Designing an antibody Fv against a Deinococcus PqqD family protein

The target is a PqqD family protein from Deinococcus: MTRRCLRGASIVCGMDTKMIWTTTPEVMATELPDAVVILDEGGEMYQLSGVARAIWLALPADLETLTATVTAQFEVGVQAAQADISAFLSEMTQKGLLTQSG

The starting Fv, numbered sequentially along each chain: VH: QVQLVQSGAEVKKPGASVKVSCKASGYTFTNYGISWVRQAPGQGIEWMGWINPITGNTNYAQKVQGRVTMTTDRSTSTAYMDLRSLRSDDTAVYYCARDKEVSLFLVRPSSKFDVWGQGTTVTVSS VL: DVVMTQSPLSLPVTLGQPASISCRSSQSLDPLENFTLLNWFQQRPGQSPRRLIYKFSKRASGVPDRFSGSGSGTDFTLKISRVEAEDVGFYYCMQSSISSSTFGGGTKVEIK

Co-folded model of the target and the binder:
């Protein structure tokens, strides 16, 4: 969060640009009861399950929203959830399955 | 070089258990799932199941469901297949094979089966 | 489970002649609907199997171009355009899905 910008009072003075994660537009995805199956533009298929499935289905979202989604569905603490989410976002972006905007 | 090396032949009596090992080398063990198949004498190939070494998740063929347990040990890059309550029709050569690519959060559903172990003969006789 | 049925069970061939092996699935294989893929394997006498074809028609690395795969839906074919002595052995189709794999019963290719 931002810090105080004015004399005498503590206020949020900067602007936080929330990073929003979004599925890549050319990706096709099918939701199954226990998985999401993704077909990318190059014809490669990927399967997500568990926490990865839950994160994918919550997109587009920021880190705060994803953290709430994971902690609501799984028995994990906030720090562990954020570690999993950060690793997921990194891997999926590296594979071209997600994009970010902020 | 990419290699899967299996444990040696086993002779068992009906009702016993067998645990076959499959040690991987030459690649990052956690990048691929391991499938187990078997081939009875003079018969075709039968898929038994698969394990994801990252998550420990397994899928077993219905015919062996309830009698098989597949595990991995990441520290030794070794997969294991434990078949219990052995019957004479479990006599076969058992193979491990490198299967679907996996990563921390993904499985690529395209089976690879590009590297096979040498096979382990299990004989079940009274 | 998906059942894979091969024919013929035994295929005697003459060197230099074509060979064709059929594989039928009990349900449609469709990578977009059922997330299922078809593979072909060769097993030479006394050896572990090796992959010939994946994703219905793509040749695996190092596989000669005399091998080709075709078909869709429930009917699939492996063709060898000109059989060589080294092609003797067993051939298996295999379906793979997100949860399981199933091999066909096999076809023995042997020289007349």
């Amino acid at each position: 969060m931002t810090r105080r910008c004015l004399r005498g009072a503590s206020i949020v003075c900067g602007m936080d640009t929330k990073m929003i994660w979004t599925t890549t537009p050319e990706v096709m995805a099918t939701e199954l009861p226990d998985a999401v199956v993704i077909l990318d533009e190059g014809g490669e298929m990927y399967q997500l399950s568990g926490v990865a499935r839950a994160i994918w289905l919550a997109l587009p979202a920021d880190l705060e929203t994803l953290t709430a989604t994971v902690t609501a569905q799984f028995e994990v603490g906030v720090q562990a959830a954020q570690a999993d989410i950060s690793a997921f976002l990194s891997e999926m972006t590296q594979k071209g399955l997600l994009t970010q905007s902020g | 070089q990419v290699q899967l090396v299996q444990s040696g032949a086993e002779v068992k009596k009906p009702g016993a258990s067998v645990k076959v090992s499959c040690k991987a080398s030459g690649y990052t063990f956690t990048n691929y799932g391991i499938s187990w198949v078997r081939q009875a004498p003079g018969q075709g190939i039968e898929w038994m199941g698969w394990i994801n070494p990252i998550t420990g998740n397994t899928n077993y063929a219905q015919k062996v469901q309830g009698r098989v347990t597949m595990t991995t040990d990441r520290s030794t890059s070794t997969a294991y297949m434990d078949l219990r309550s052995l019957r004479s029709d479990d006599t076969a050569v058992y193979y491990c094979a490198r299967d679907k690519e996996v990563s921390l959060f993904l499985v690529r559903p395209s089976s690879k089966f590009d590297v096979w172990g040498q096979g382990t003969t299990v004989t079940v006789s009274s | 489970d998906v059942v894979m049925t091969q024919s013929p069970l035994s295929l005697p061939v003459t060197l230099g002649q074509p060979a064709s092996i059929s594989c039928r699935s009990s349900q449609s294989l469709d990578p977009l609907e059922n997330f299922t893929l078809l593979n072909w394997f060769q097993q030479r006498p006394g050896q572990s199997p090796r992959r010939l074809i994946y994703k219905f028609s793509k040749r695996a690395s190092g596989v000669p171009d005399r091998f080709s795969g075709s078909g869709s839906g429930t009917d699939f074919t492996l063709k060898i355009s000109r059989v060589e002595a080294e092609d003797v052995g067993f051939y298996y189709c295999m379906q793979s899905s997100i949860s399981s794999s199933t091999f066909g019963g096999g076809t023995k290719v042997e020289i007349k």

All structures and outcomes here are computed predictions, and none has been checked by experiment.

Q: VH Phe105 rests on the target's helical residues Ala52, Asp84, Ala87 and Phe88, and VL Phe35 on its strand residues Thr30 and Val37. What do VH Phe105Glu and VL Phe35Val do?

A: The pair underperforms the start by a wide margin in silico, with no reliable pose. A carboxylate probably suits this mostly nonpolar patch beside target Asp84 poorly, though either edit could be responsible.

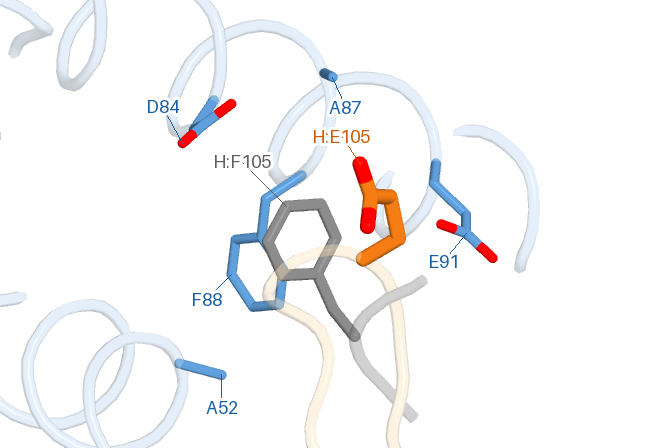
VH Phe105Glu near target Ala52, Asp84 and Phe88, with the old side chain gray, the new one orange and target residues blue. Only one of the repeated predictions is pictured each time, with dashes for its possible hydrogen bonds; the text follows the consensus of the predictions, so the two can differ.

Q: VH Val107 forms a backbone-to-backbone hydrogen bond with target Gln47. How does VH Val107Gln fare alongside VH Phe105Lys on the helical patch?

A: It falls far below the start, and its placement is uncertain. Trading two hydrophobic side chains for polar ones may make the loop costlier to bury.

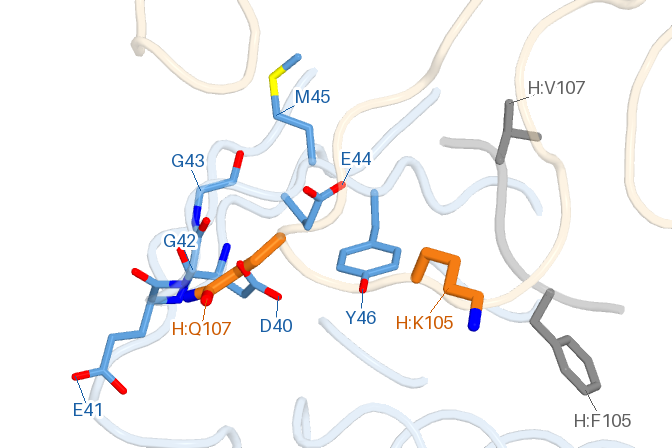
VH Phe105Lys and Val107Gln laid onto the earlier pose, with target Asp40 through Tyr46.

Q: What if the two rings on the helical patch and the strands change through VH Phe105Tyr and VL Phe35Asn?

A: The variant greatly underperforms. No dependable complex emerges to show whether the added hydroxyl or the lost VL ring matters more.

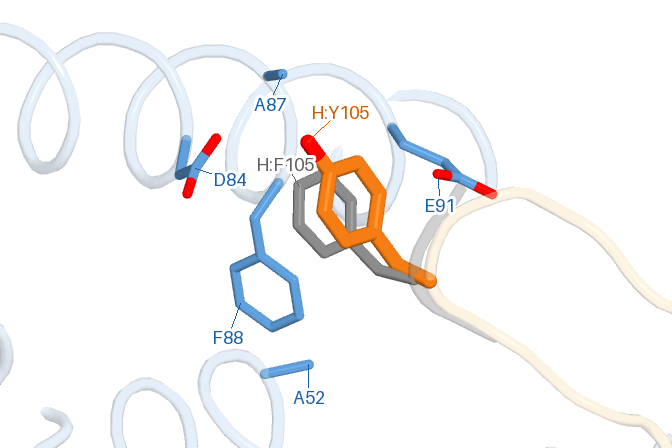
VH Phe105Tyr with target Ala52, Asp84, Ala87 and Phe88.

Q: VH Ser103 hydrogen-bonds to target Glu91, and VH Val107 to the backbone of target Gln47. What comes of VH Ser103Thr with VH Val107Ile?

A: This design outperforms the start in silico and becomes the current lead. Both hydrogen bonds persist, and each new residue also packs against its partner. An extra methyl group apiece plausibly adds contact without disturbing the loop, but the credit belongs to the pair.

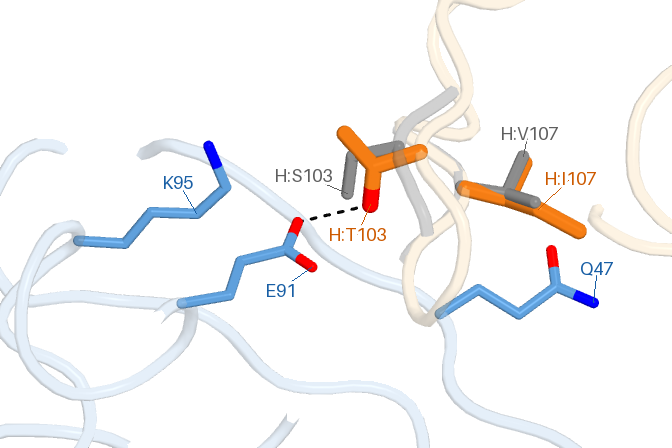
VH Ser103Thr and Val107Ile with target Gln47, Glu91 and Lys95.

Q: VL Phe35 now touches target Thr30, Leu32 and Val37, while VH Phe105 keeps its patch. How do VH Phe105Leu and VL Phe35Val compare?

A: They heavily underperform the current lead and yield no trustworthy pose. Both replacements are hydrophobic, which suggests that size or ring shape matters at one site or both.

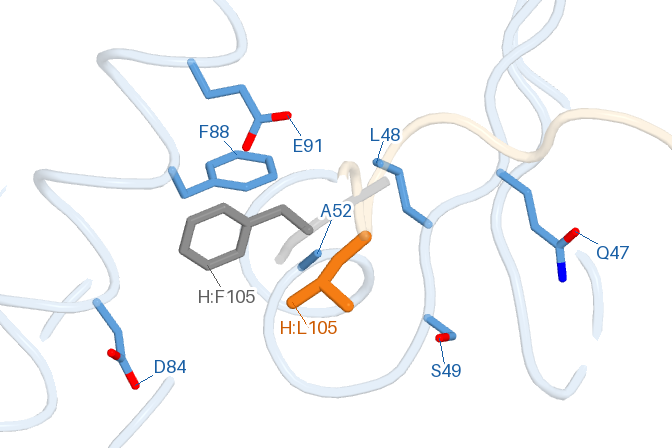
VH Phe105Leu laid onto the earlier pose, near target Ala52, Asp84 and Phe88.

Q: VH Thr103 bonds to target Glu91, and VL Leu37 leans on target Met45. What happens with VH Thr103Lys and VL Leu37Met?

A: The design drops far behind, and its position on the target is unresolved. Lysine complements glutamate in charge but may be too long to replace threonine's close contact; the methionine could also contribute.

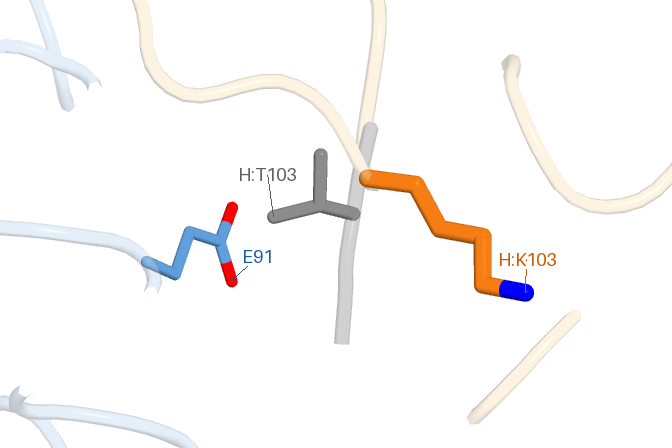
VH Thr103Lys laid onto the earlier pose, with target Glu91.

Q: VL Leu32 contacts target Leu39, and VL Phe35 covers target Thr30, Leu32 and Val37. What about VL Leu32Phe with VL Phe35Pro?

A: Together they underperform severely, without a credible pose. Proline removes the aromatic ring and constrains the backbone, so it may distort CDR-L1, though its effect is not isolated.

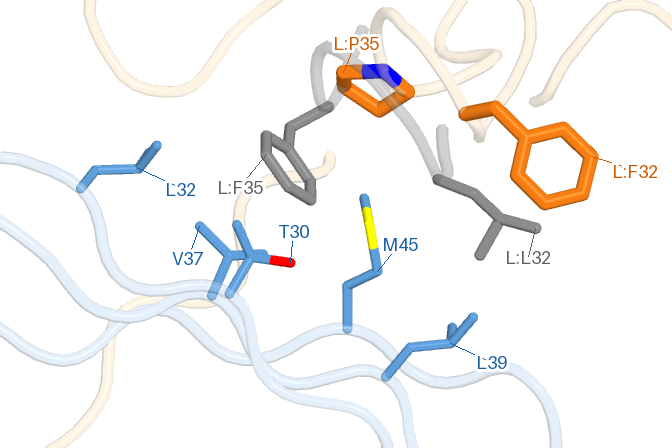
VL Leu32Phe and Phe35Pro laid onto the earlier pose, with target Thr30, Leu32, Val37 and Leu39.

Q: How does VH Phe105Leu, on the helical patch, combine with VL Leu32Ile, at the contact with target Leu39?

A: The result is far below the current lead, and the binder cannot be placed reliably. Keeping VL Phe35 is evidently not enough to make this pair tolerable.

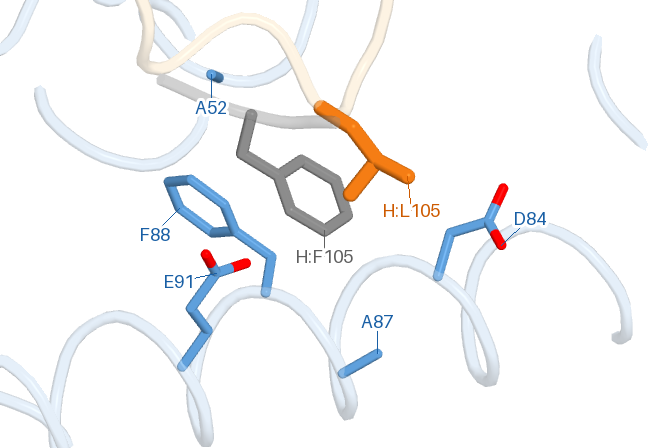
VH Phe105Leu with target Ala52, Asp84, Ala87 and Phe88.

Q: VL Leu32 and Leu37 sit against target Leu39 and Met45, respectively. What follows from VL Leu32Val and VL Leu37Phe?

A: The pair outperforms the current lead in silico, and both edits carry forward. VL Val32 only grazes target Leu39 and Met45, VL Phe37 just brushes Met45, and VL Ile98 loses its packing against target Val37. These contacts do not explain the gain.

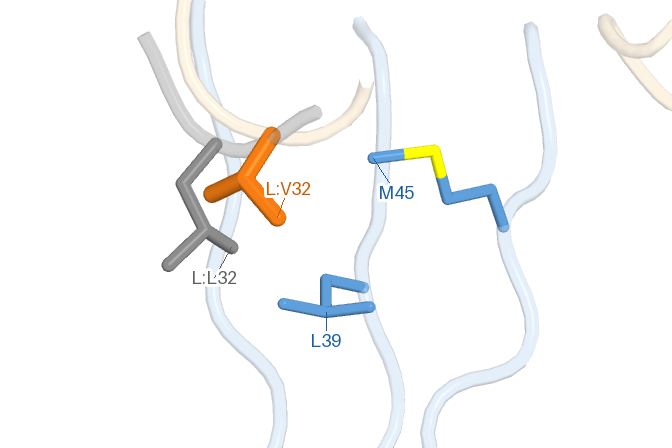
VL Leu32Val with target Leu39 and Met45.

Q: VH Phe105 now also contacts target Glu91, with a hydrogen bond from its backbone. VH Leu106 nestles among target Tyr46, Leu48, Glu91, Met92 and Lys95. What do VH Phe105Val and VH Leu106Met bring?

A: They bring a large computed loss and no settled pose. Valine may be too short to cover the patch, and flexible methionine may fit less snugly than leucine.

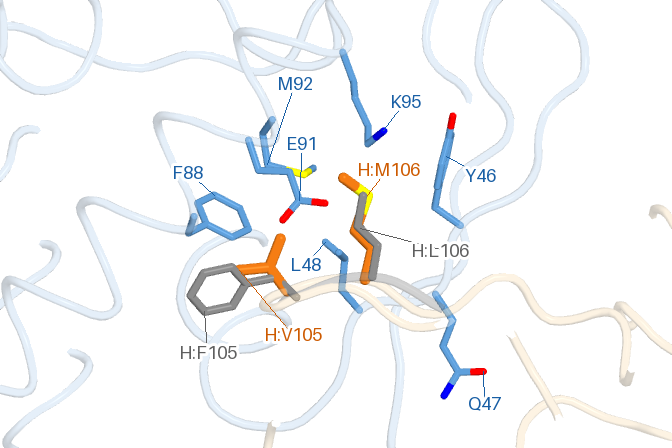
VH Phe105Val and Leu106Met with target Tyr46, Leu48, Phe88 and Met92.

Q: VH Pro109 lies against target Met45 and Tyr46. How does VH Pro109Ile do with VH Phe105Lys on the helical patch?

A: This trial underperforms by a long way, leaving the complex uncertain. A charge in place of the ring is a plausible cause, and isoleucine cannot be judged separately.

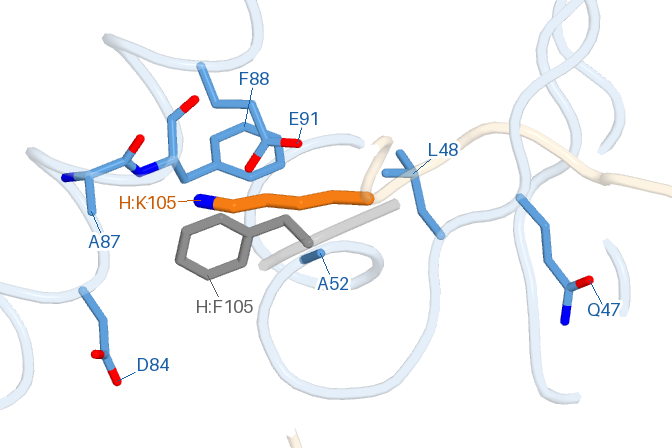
VH Phe105Lys laid onto the earlier pose, near target Ala52, Asp84 and Phe88.

Q: VH Leu104 skims target Ala87 and Glu91, which VH Phe105 also touches. What is the effect of VH Leu104Asp with VH Phe105Met?

A: The current lead stays far ahead, and the variant has no convincing pose. Aspartate might be repelled by target Glu91, while methionine lacks the ring's flat face.

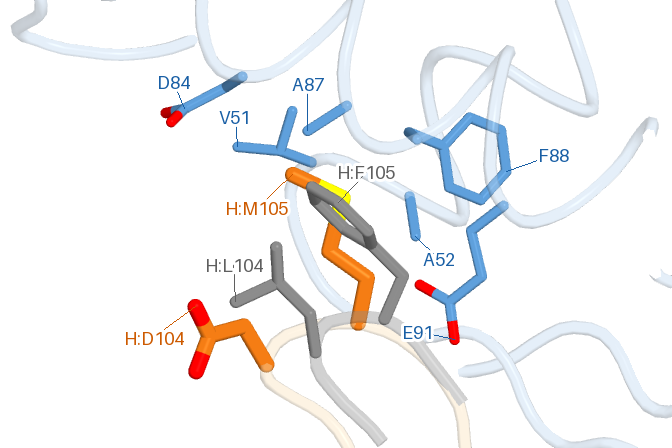
VH Leu104Asp and Phe105Met with target Asp84, Ala87, Phe88 and Glu91.

Q: VH Arg108 forms a salt bridge with target Glu44 and, like VH Leu106, touches target Tyr46. Where do VH Leu106Lys and VH Arg108Leu leave the design?

A: It greatly underperforms in silico, with no secure placement. Possible causes are the lost salt bridge and a positive charge among target Leu48, Met92 and Lys95.

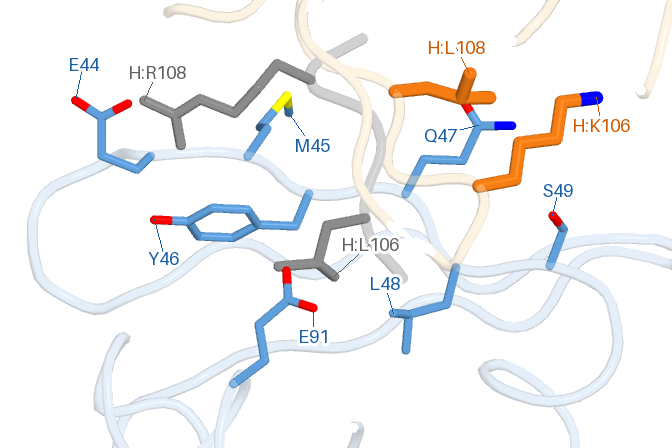
VH Leu106Lys and Arg108Leu laid onto the earlier pose, with target Glu44, Tyr46, Leu48 and Glu91.

Q: What does VH Leu106Ile do alone, in the site lined by target Tyr46, Leu48, Glu91, Met92 and Lys95?

A: It underperforms by a large margin. Isoleucine loses target Leu48 but keeps the other neighbours. Elsewhere, VL Phe37 gains packing against target Met45 and VL Lys55 a salt bridge to target Glu44, while VH Arg108 nears the like charge of target Lys95. Branching closer to the backbone probably spoils the fit, suggesting that this site selects for shape.

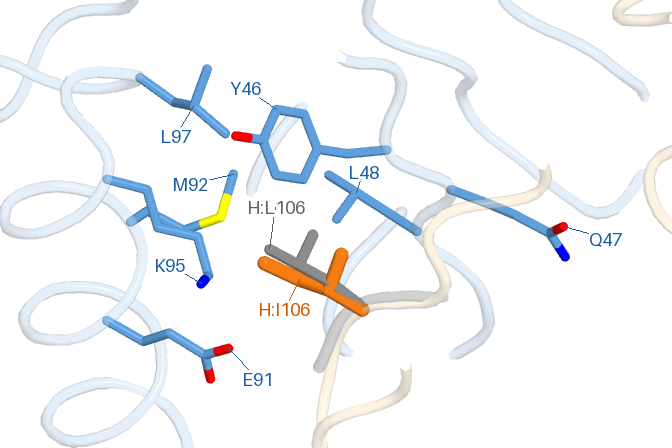
VH Leu106Ile with target Tyr46, Leu48, Met92 and Lys95.

Q: And VH Arg108Leu alone, where arginine meets target Glu44 and Tyr46?

A: It roughly ties the current lead and is not kept. Leucine retains the Tyr46 contact without the salt bridge, so that bridge seems dispensable. This points to VH Leu106Lys as the likely problem when the two were combined.

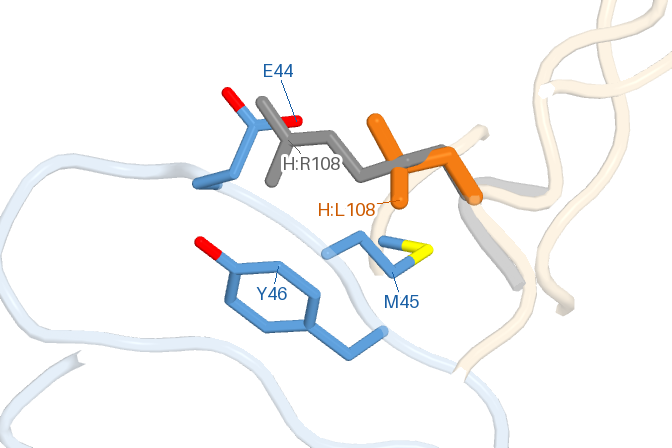
VH Arg108Leu with target Glu44, Met45 and Tyr46.

Q: VH Phe105 covers the helical patch, and VL Phe35 now spans target Thr30, Leu32, Val37 and Met45. How do VH Phe105Tyr and VL Phe35Tyr fare?

A: They underperform sharply. VH Tyr105 hydrogen-bonds to the side chain and backbone of target Asp84 but loses target Glu91, VL Tyr35 bonds to target Thr30, and the pose shifts. The new bonds may not repay the cost of accommodating the hydroxyls and stripping their water.

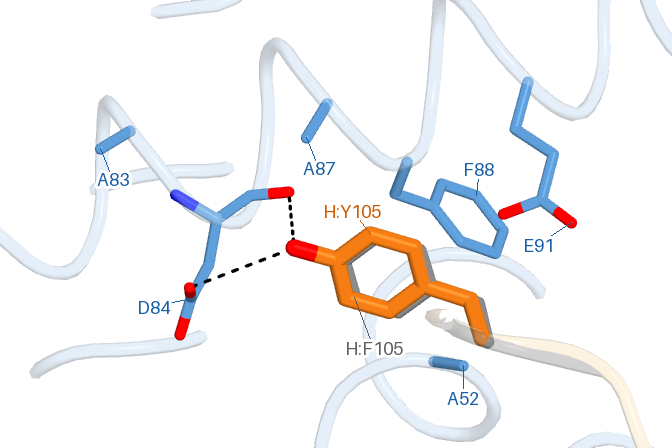
VH Phe105Tyr with target Ala52, Asp84, Phe88 and Glu91.

Q: What happens when VH Pro109Leu replaces the proline lying on target Met45 and Tyr46?

A: The edit outperforms the current lead in silico and is kept. Leucine holds both contacts, reaches target Gln47 and forms a backbone-to-backbone hydrogen bond with target Met45. VL Lys55 gains a salt bridge to target Glu44, while VL Ile98 loses its packing against Gln47. Unlike proline, leucine has a backbone NH to donate, which probably extends the loop's pairing with the target strand.

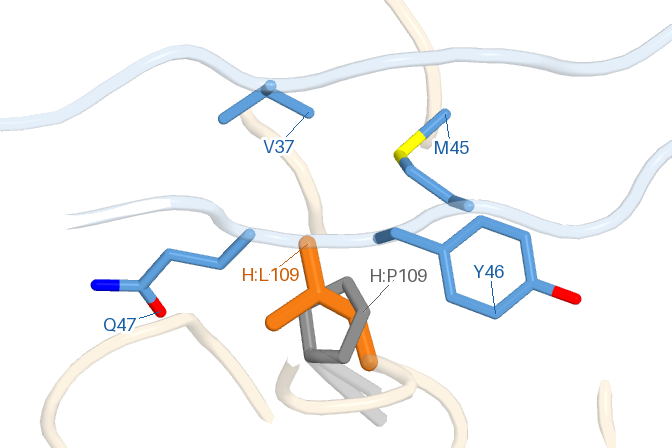
VH Pro109Leu with target Val37, Met45, Tyr46 and Gln47.

The best design overall carries VH Ser103Thr, Val107Ile and Pro109Leu with VL Leu32Val and Leu37Phe. It far outperforms the start in silico, and its interface is predicted with confidence.

Its sequence: VH: QVQLVQSGAEVKKPGASVKVSCKASGYTFTNYGISWVRQAPGQGIEWMGWINPITGNTNYAQKVQGRVTMTTDRSTSTAYMDLRSLRSDDTAVYYCARDKEVTLFLIRLSSKFDVWGQGTTVTVSS VL: DVVMTQSPLSLPVTLGQPASISCRSSQSLDPVENFTFLNWFQQRPGQSPRRLIYKFSKRASGVPDRFSGSGSGTDFTLKISRVEAEDVGFYYCMQSSISSSTFGGGTKVEIK

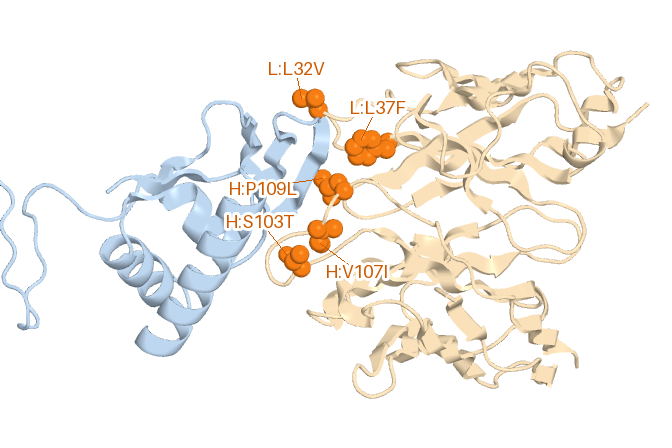
The final complex, with the target pale blue, the binder pale orange and side chains that differ from the start as orange spheres.

The predictions favor a CDR-H3 that pairs with the target's strand while setting hydrophobic side chains against its helices. VH Phe105 covers target Ala52, Asp84, Ala87 and Phe88, and VH Leu106 fits among target Tyr46, Leu48, Met92 and Lys95. VH Ile107 and Leu109 combine nonpolar packing with backbone hydrogen bonds to target Gln47 and Met45, and the small, polar VH Thr103 meets target Glu91. VH position 108 accepts arginine or leucine. On the strands, the favored design keeps the ring of VL Phe35 and sets VL Phe37, introduced together with VL Val32, against target Met45.

The predictions argue against replacing VH Leu106, even with isoleucine, and prefer leucine to proline at VH position 109. Every variant that changes VH Phe105 or VL Phe35 also fares far worse, as does every one that puts a charge at VH positions 103 to 106, although these always carry a second edit. What they favor is keeping the two rings and the central leucine, and adding packing and backbone pairing around them.